# An antibody Fv against a Bacteroidota toxin

The target was a toxin from Bacteroidota, possibly a single domain of a larger protein. The site combined a helical patch, a few strand residues and several loops rich in lysine and arginine.

Target sequence: MTKEEVELFLQEFRAKISANIGGVGIIIKRERTANLQTMLDLELTNVTVREHLKNLSYKDYYKGPAKDSNGGADLWEFGKKIKNKEIYIKITLGSFGKPVICISFHYPVRPIKYPLK

Starting antibody: VH: QVQLVETGGGLVQPGGSLRLSCEASEIIIEDYDMTWVRQAPGKGLEWVSLIDTDGTISLSDSLKGRFTVSRDNSKNTMNLEMNSLRAGDTAVYYCARDGDIYDYALDVWGQGTTVTVSS VL: AIQLTQSPSSLSASVGDRVTITCQATHDIISPANWYQQKPGKAPKLLIYDTNNLQTGVPSRFSGSGFGTTFTFTISSLQPEDIATYFCHQPGYDGTIFGPGTKVEIK

Predicted starting complex, target first:
């Protein structure tokens, strides 16, 4: 993936959030155990996580796009330091007319690489 | 339907070597994180190794230096090279796919291939 | 390094009974739990992923829950075909970790 391709994805991702597509703009999968625990540990809310996700840059890029085996939109993986902790982030644009989705927001299970840094 | 088939098991003497292969059908193996898991007779499951979509390899600490994992994308296979085998390596060896990127769950398993290390 | 325990190590129950298996981590690695069923002579089969989601084709009598270091697997009404060993699993930073298994039998 090039810088330009990642920036194009992030531009669309941010645009859907800011326009409140699907009513809320973004769904954060808090029910996932690792996501909820990380948000509690770092004292983050849906609002603060939303702002961190809007501030992703191409330098935070790790991998993707990857196909979703469940038939959803392509999956993109990032890493970002938040409150001095490295956080693994997995996001997707979601379906047309529906919010973007943050699937993963938790401490890394595997080392994160930053090929565009 | 997605299938994983392990081959290469057998009887080997202590200090010997074996090469196991896991061939995938209905999927392109390089699109998934792939895992080796073993089970000694009457025992539980033990993680052996992983190769991710980037080709980065992780091995169980106790097996480093003796085992090597690789992927051959042209044959759609994952391989496990086992050297300096010991009685404690006697197990059924499974390959498994980490197919759901939500949770790192092993959603497809092969039927296993048996390795027996005895004199 | 993190270890998983399971309790009980084995159990025997009647058809129709509710069965509960507990998986305990030695410390919290902020990771979900997965559950696998292994019937005698067979490969493991994924039943529950991400702590509480049923894999496709898994009967609704199976369920999971948990948070932190303690995870629970439940069979709401034990059936004869549920005779198996059940393993919990947590993905970890330097590899993946399985519980020792719980053997479930019919009385």
């Amino acid at each position: 993936m090039t810088k330009e391709e990642v920036e194009l994805f992030l531009q669309e991702f941010r645009a859907k959030i800011s326009a409140n597509i699907g009513g809320v703009g973004i769904i954060i999968k808090r029910e996932r155990t690792a996501n909820l625990q990380t948000m509690l540990d770092l004292e983050l809310t849906n609002v603060t996580v939303r702002e961190h996700l809007k501030n992703l840059s191409y330098k935070d890029y790790y991998k993707g796009p990857a196909k979703d085996s469940n038939g959803g939109a392509d999956l993109w993986e990032f890493g970002k330091k938040i409150k001095n902790k490295e956080i693994y982030i997995k996001i997707t644009l979601g379906s047309f007319g529906k919010p973007v989705i943050c699937i993963s927001f938790h401490y890394p299970v595997r080392p994160i690489k930053y090929p565009l840094k | 339907q997605v299938q994983l088939v392990e081959t290469g098991g057998g009887l080997v003497q202590p200090g010997g070597s074996l090469r196991l292969s896991c061939e995938a059908s209905e999927i392109i193996i390089e699109d998934y994180d792939m895992t080796w898991v073993r089970q000694a007779p009457g025992k539980g499951l033990e993680w052996v190794s992983l190769i991710d979509t980037d080709g980065t390899i992780s091995l169980s600490d106790s097996l480093k230096g003796r085992f090597t994992v690789s992927r051959d994308n042209s044959k759609n296979t994952m391989n496990l090279e086992m050297n300096s085998l010991r009685a404690g390596d006697t197990a059924v060896y499974y390959c498994a796919r980490d197919g759901d990127i939500y949770d790192y769950a092993l959603d497809v398993w092969g039927q296993g291939t048996t390795v027996t290390v005895s004199s | 390094a993190i270890q998983l325990t399971q309790s009980p190590s084995s159990l025997s129950a009647s058809v129709g009974d509710r069965v509960t298996i507990t998986c305990q981590a030695t410390h919290d690695i902020i990771s979900p739990a997965n559950w696998y069923q292994q019937k005698p002579g067979k490969a493991p089969k994924l039943l529950i992923y991400d702590t509480n989601n049923l894999q496709t084709g898994v009967p609704s009598r199976f369920s999971g829950s948990g948070f932190g270091t303690t995870f629970t697997f439940t069979i709401s009404s034990l059936q004869p075909e549920d005779i198996a060993t059940y393993f919990c699993h947590q993905p970890g930073y330097d590899g993946t970790i399985f519980g020792p298994g719980t053997k479930v039998e019919i009385k």

All structures and binding changes here came from a model's predictions of each interface, and none was measured. Antibody residues carry HC or LC for heavy or light chain, and unmarked residues are the toxin's. Numbering runs sequentially along each chain. Each variant was built on, and compared with, the best design so far, called the working design.

## The CDR3 loops and HC CDR2

The first variant paired HC Y102→D with LC Y93→W. The HC tyrosine had rested against I103, and the LC tyrosine along P108 to P111. Predicted binding was stronger, and both substitutions were kept. HC D102 formed a salt bridge and a backbone hydrogen bond with R32 and lay against K90, while LC W93 covered R110 and P111. An acid plausibly suited these basic neighbors, though either change could have supplied the gain.

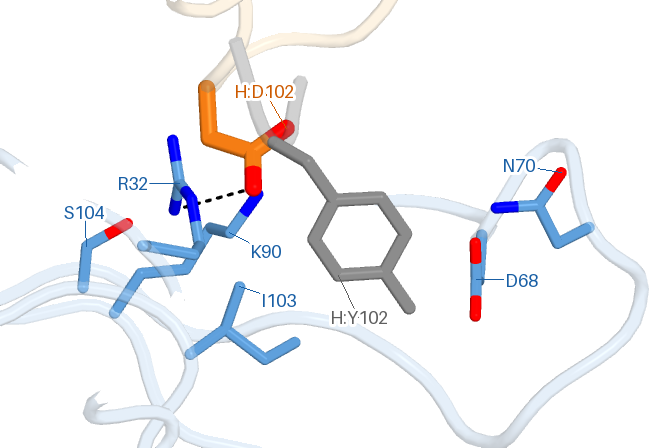
HC Y102→D near R32, K90 and I103, with the old side chain gray, the new one orange and toxin residues blue. Throughout, dashed lines are the polar contacts of just the one model drawn; some don't hold up in repeat predictions, and the text doesn't count them.

Next came HC D54→N, LC G92→I and LC D94→N. HC D54 had a salt bridge with K113, LC G92 a backbone hydrogen bond to R110, and LC D94 no lasting contact. The set was predicted to improve binding and became the working design. HC N54 hydrogen-bonded to Y62 and K63, LC I92 kept the bond to R110, and LC N94 paired backbones with V109 while touching P111. These contacts may have outweighed the lost salt bridges to K113.

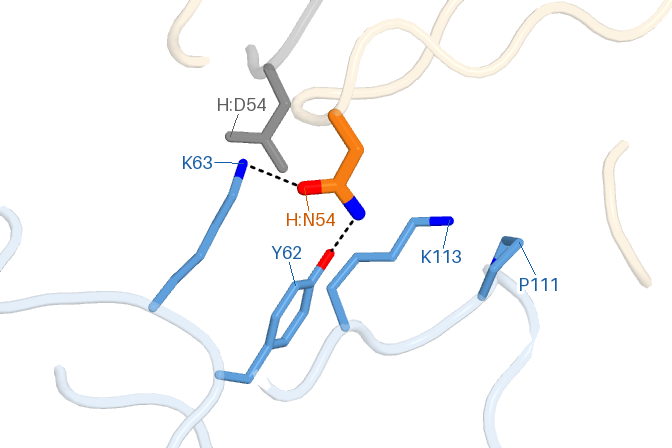
HC D54→N among Y62, K63, P111 and K113.

HC D52→G, HC D100→W and HC I101→Y followed. HC D100 had hydrogen-bonded to S69 and, through its backbone, to K90. HC D52 had only grazed R110 and P111, and HC I101 had grazed R32 and K90. Predicted binding weakened, so the variant was dropped. The glycine made no lasting contact, the tryptophan reached A66, L75 and E77, and the tyrosine met N70 and I103. Added aromatic surface apparently did not repay what was given up, including the S69 bond.

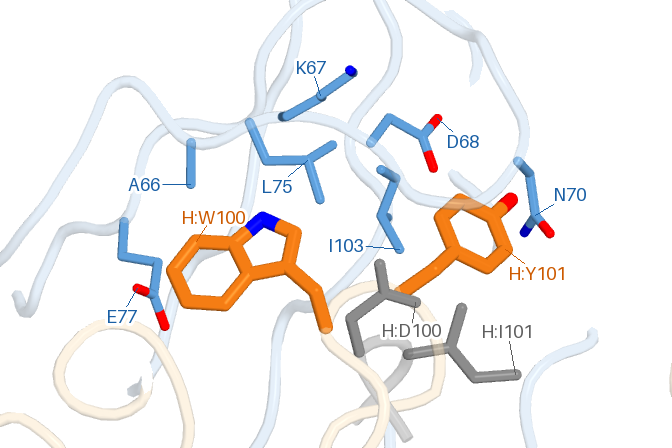
HC D100→W and HC I101→Y near A66, N70, L75, E77 and I103.

Another variant combined HC D100→Y, LC I30→G and LC G95→R. HC D100 had held S69, LC I30 had nestled against Q37, D41 and Y107, and LC G95 had brushed R110. Predicted binding was far weaker, and the model could not place the antibody with confidence. Removing the isoleucine's bulk or putting an arginine near R110 might have been costly, but there were no reliable contacts to check.

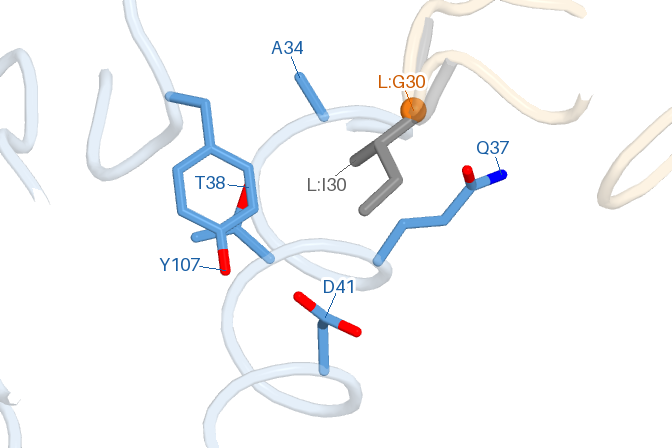
LC I30→G near Q37, D41 and Y107, with the variant laid onto the earlier design's pose.

HC D100→Y then appeared with LC I92→G and LC W93→Y, which restored two starting residues. The outgoing residues had bonded to S69, bonded to R110 and covered P108 to P111, respectively. This combination was predicted to impair binding severely. HC Y100 only skimmed S69 and N70, and LC G92 lost the R110 bond, although LC Y93 still lay along V109 to P111. A looser hold on both toxin loops was a likely cause.

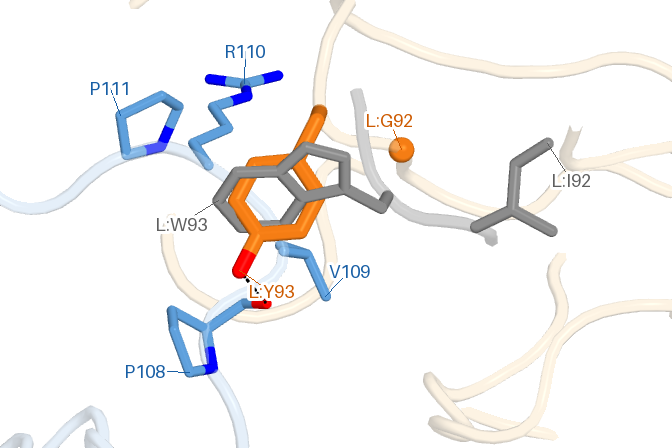
LC W93→Y and LC I92→G beside P108, V109, R110 and P111.

## HC CDR1 and CDR2

The next substitutions were HC D33→E, HC T53→S and HC N54→S. HC D33 had a salt bridge with R110, HC T53 a hydrogen bond to K63, and HC N54 contacts with Y62, K63 and K113. Predicted binding improved, and all three were carried forward. The glutamate kept the salt bridge, the serines bonded to K63 and Y62 respectively, and HC T56 regained an earlier bond to K113. Smaller polar residues may have fitted more comfortably, but the contacts changed too little to explain the gain clearly.

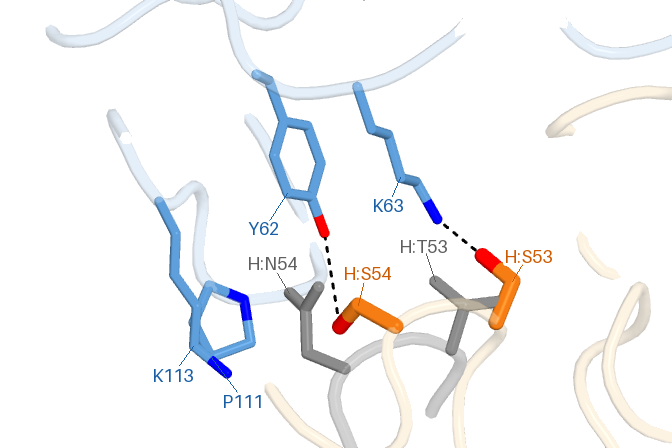
HC N54→S and HC T53→S near Y62, K63, P111 and K113.

## HC CDR3 and its neighbors

HC D100→N was then paired with HC Y104→W. The aspartate had bonded to S69 and K90 while sitting near the like-charged D68, and the tyrosine had lain against V109 and R110. Predicted binding fell sharply. The antibody shifted, with HC N100 bonding to the K67 backbone and HC W104 also reaching Y88. HC D102 lost its salt bridge with R32, so the rearrangement may have left that acid poorly accommodated.

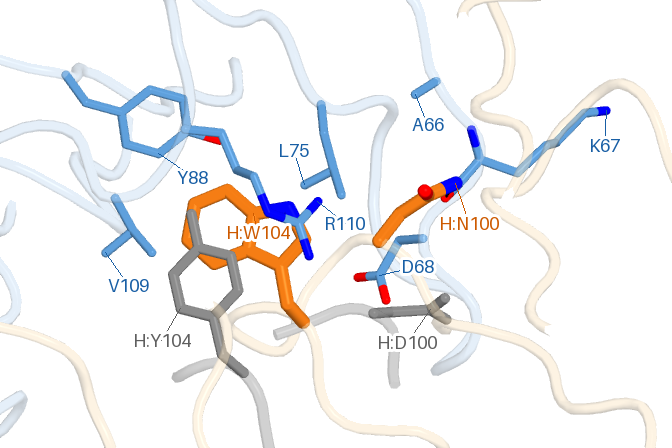
HC D100→N and HC Y104→W near K67, D68, Y88, V109 and R110.

The same pair was tried with HC S54→N, replacing the serine that bonded to Y62. Again, predicted binding was far weaker than the working design's. HC N54 rested on K63, the pose shifted, and HC D102 once more parted from R32. Restoring the asparagine evidently offered no rescue.

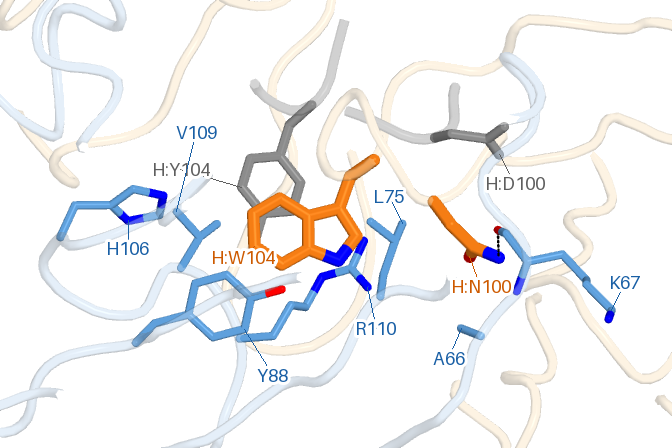
HC D100→N and HC Y104→W near K67, Y88, H106, V109 and R110.

Another variant carried just HC S54→N and HC D100→N, at the contacts with Y62 and S69. It was predicted to impair binding, though less severely. HC N54 kept the Y62 bond, but HC N100 had no lasting partner, and HC T56 lost K113. Those losses may explain the decline. Comparison with the preceding variant suggested that HC W104 had deepened it in that setting.

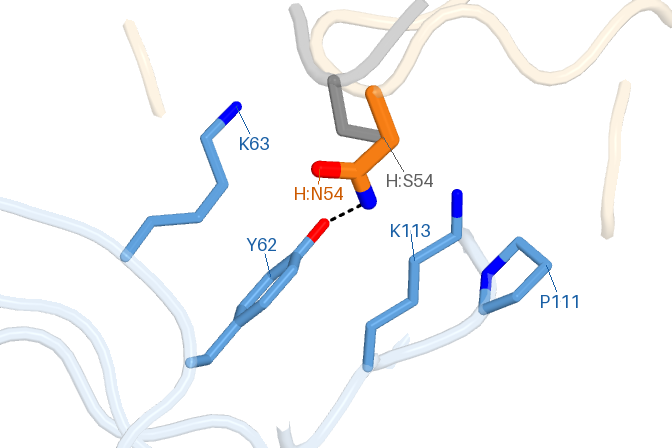
HC S54→N beside Y62, K63, P111 and K113.

HC D102→G, HC D103→R and LC D28→G came next. HC D102 had a salt bridge with R32, touched Y88 and hydrogen-bonded to S104 and H106. HC D103 and LC D28 had merely grazed R32 and Q37, respectively. Predicted binding was weaker. HC G102 and HC R103 made only glancing contacts, and LC G28 made no steady ones. Losing the polar network without replacement probably mattered, as might adding positive charge near K90.

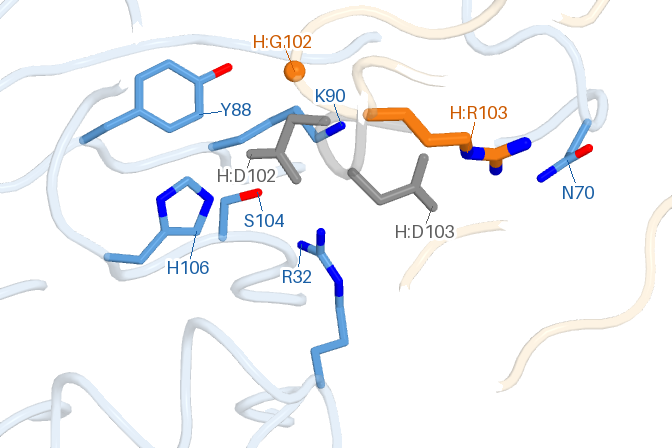
HC D102→G and HC D103→R near R32, Y88, K90, S104 and H106.

## The LC loops together with the HC

LC P32→E and LC W93→G changed a proline resting on T33 and the tryptophan spanning P108 to P111. A large loss of predicted binding followed, with no dependable pose. Glycine could not supply the ring's broad surface, and glutamate may have disturbed LC CDR1, but their effects could not be separated.

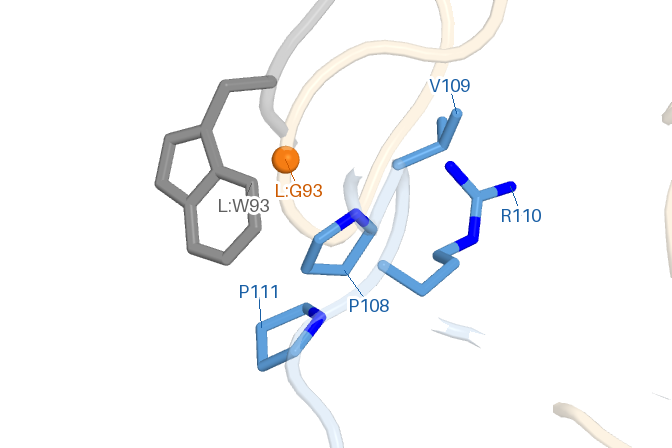
LC W93→G beside P108, V109, R110 and P111.

HC D100→Y returned, now with LC N94→H. The aspartate had held S69, and the asparagine had met V109 and P111. The pair was predicted to impair binding. LC H94 preserved its predecessor's contacts, whereas HC Y100 traded S69 for A66 and L75, and HC D102 lost Y88 and H106. The HC change therefore seemed the likelier cause.

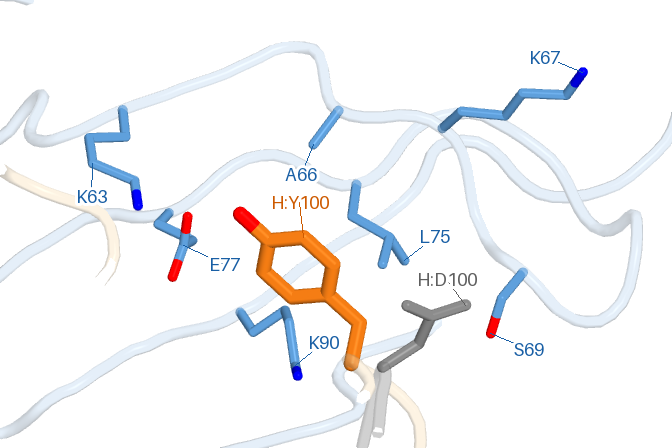
HC D100→Y near A66, S69, L75 and K90.

The following variant combined HC D103→I, HC Y104→D and LC I30→N. HC D103 had brushed R32, HC Y104 had covered V109 and R110, and LC I30 had met Q37, D41 and Y107. Predicted binding was much weaker. In a shifted pose, HC I103 had no steady partner and LC N30 only skimmed Y107 and V109. HC D104 gained a salt bridge with R110, which apparently could not make up for the lost packing.

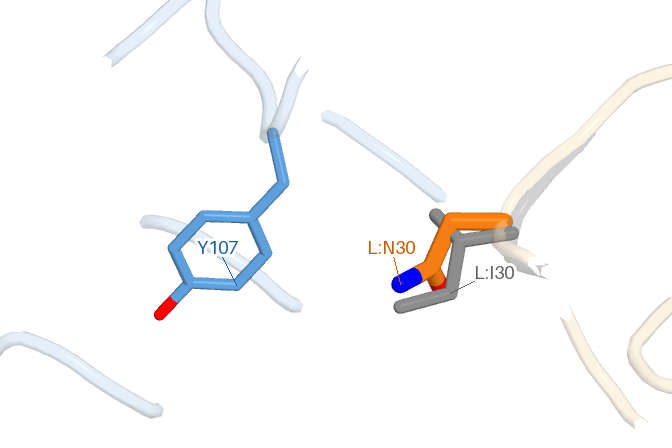
LC I30→N near Y107, with the old antibody laid onto the new pose.

HC D100→N and HC Y104→W were revisited with HC D102→S. The outgoing residues had held S69, the V109 and R110 pair, and the network around R32, respectively. Predicted binding was essentially unchanged, and the working design stayed. The pose shifted, with HC N100 bonding to the K67 backbone, HC S102 bonding through its backbone to K90, and HC W104 spreading onto Y88 and H106. Since the pair alone had fared far worse, the serine accounted for the recovery. Perhaps the aspartate suited the original arrangement, while a small neutral residue better tolerated the shifted one.

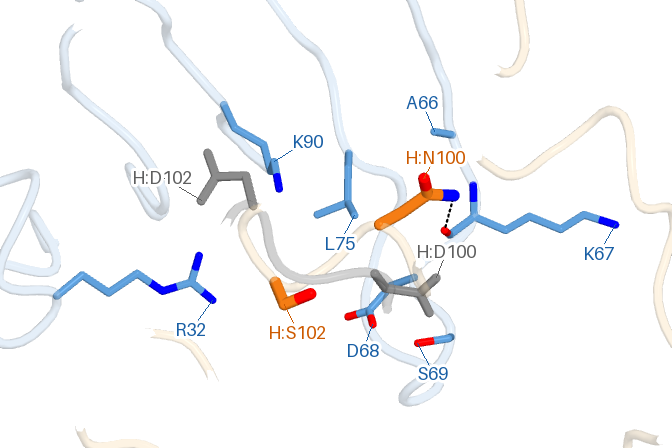
HC D100→N and HC D102→S near R32, K67, S69 and K90.

HC T56→E and LC I30→L altered a hydrogen bond to K113 and the contact with Q37, D41 and Y107. Together they were predicted to impair binding greatly. Yet the glutamate formed a salt bridge with K113, and the leucine kept the isoleucine's partners. The contacts did not explain this loss.

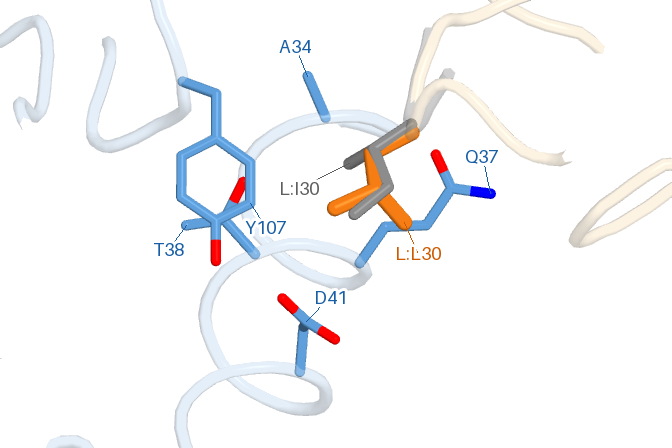
LC I30→L among A34, Q37, T38, D41 and Y107.

LC I30→V and LC G95→A changed that same isoleucine and a glycine whose backbone bonded to R110. Predicted binding dropped steeply. The alanine kept its bond, but the shorter valine touched T33 and Q37 without reaching D41 or Y107. Isoleucine's exact shape may have mattered, although the alanine could also have strained its loop.

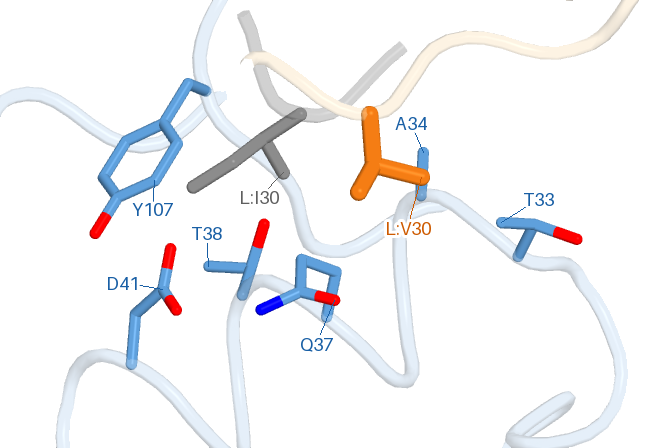
LC I30→V near T33, Q37, D41 and Y107.

## The whole interface

The best design overall came from the sixth variant, with a confidently modelled interface and far stronger predicted binding than the start. It carried HC D33→E, HC T53→S, HC D54→S and HC Y102→D, together with LC G92→I, LC Y93→W and LC D94→N.

Final antibody: VH: QVQLVETGGGLVQPGGSLRLSCEASEIIIEDYEMTWVRQAPGKGLEWVSLIDSSGTISLSDSLKGRFTVSRDNSKNTMNLEMNSLRAGDTAVYYCARDGDIDDYALDVWGQGTTVTVSS VL: AIQLTQSPSSLSASVGDRVTITCQATHDIISPANWYQQKPGKAPKLLIYDTNNLQTGVPSRFSGSGFGTTFTFTISSLQPEDIATYFCHQPIWNGTIFGPGTKVEIK

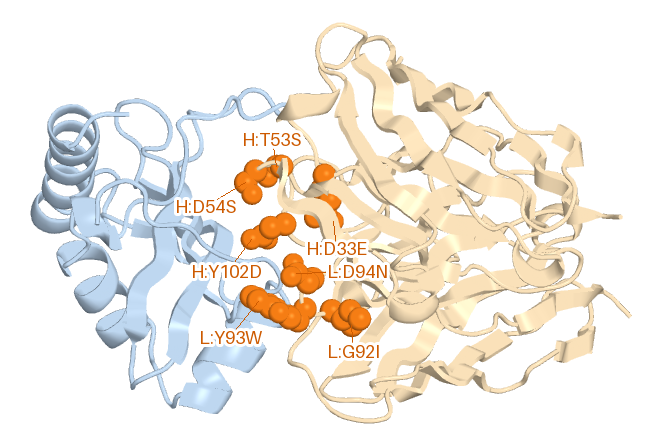
The final complex, with the toxin pale blue, the antibody pale orange and side chains that differ from the start as orange spheres.

The predictions favored well-placed acids against the toxin's arginines: HC E33 at R110 and HC D102 at R32, though serine served better at HC position 102 in a shifted pose. They favored aromatic cover over the P108 to P111 loop from LC W93 and HC Y104, supported by backbone bonds from LC I92, LC N94 and LC G95. Small hydroxyl side chains at HC positions 53, 54 and 56 suited K63, Y62 and K113. HC D100 held S69, while LC I30 packed against the helical patch, with LC P32, LC D50, LC T51 and LC F67 completing that side.

The predictions disfavored variants with aromatics at HC position 100, with LC I30 replaced even by a close relative, or with the ring removed at LC position 93 or HC position 104. Those changes always came with others, so the blame remained uncertain. Even on this basic surface, a new salt bridge did not guarantee stronger predicted binding.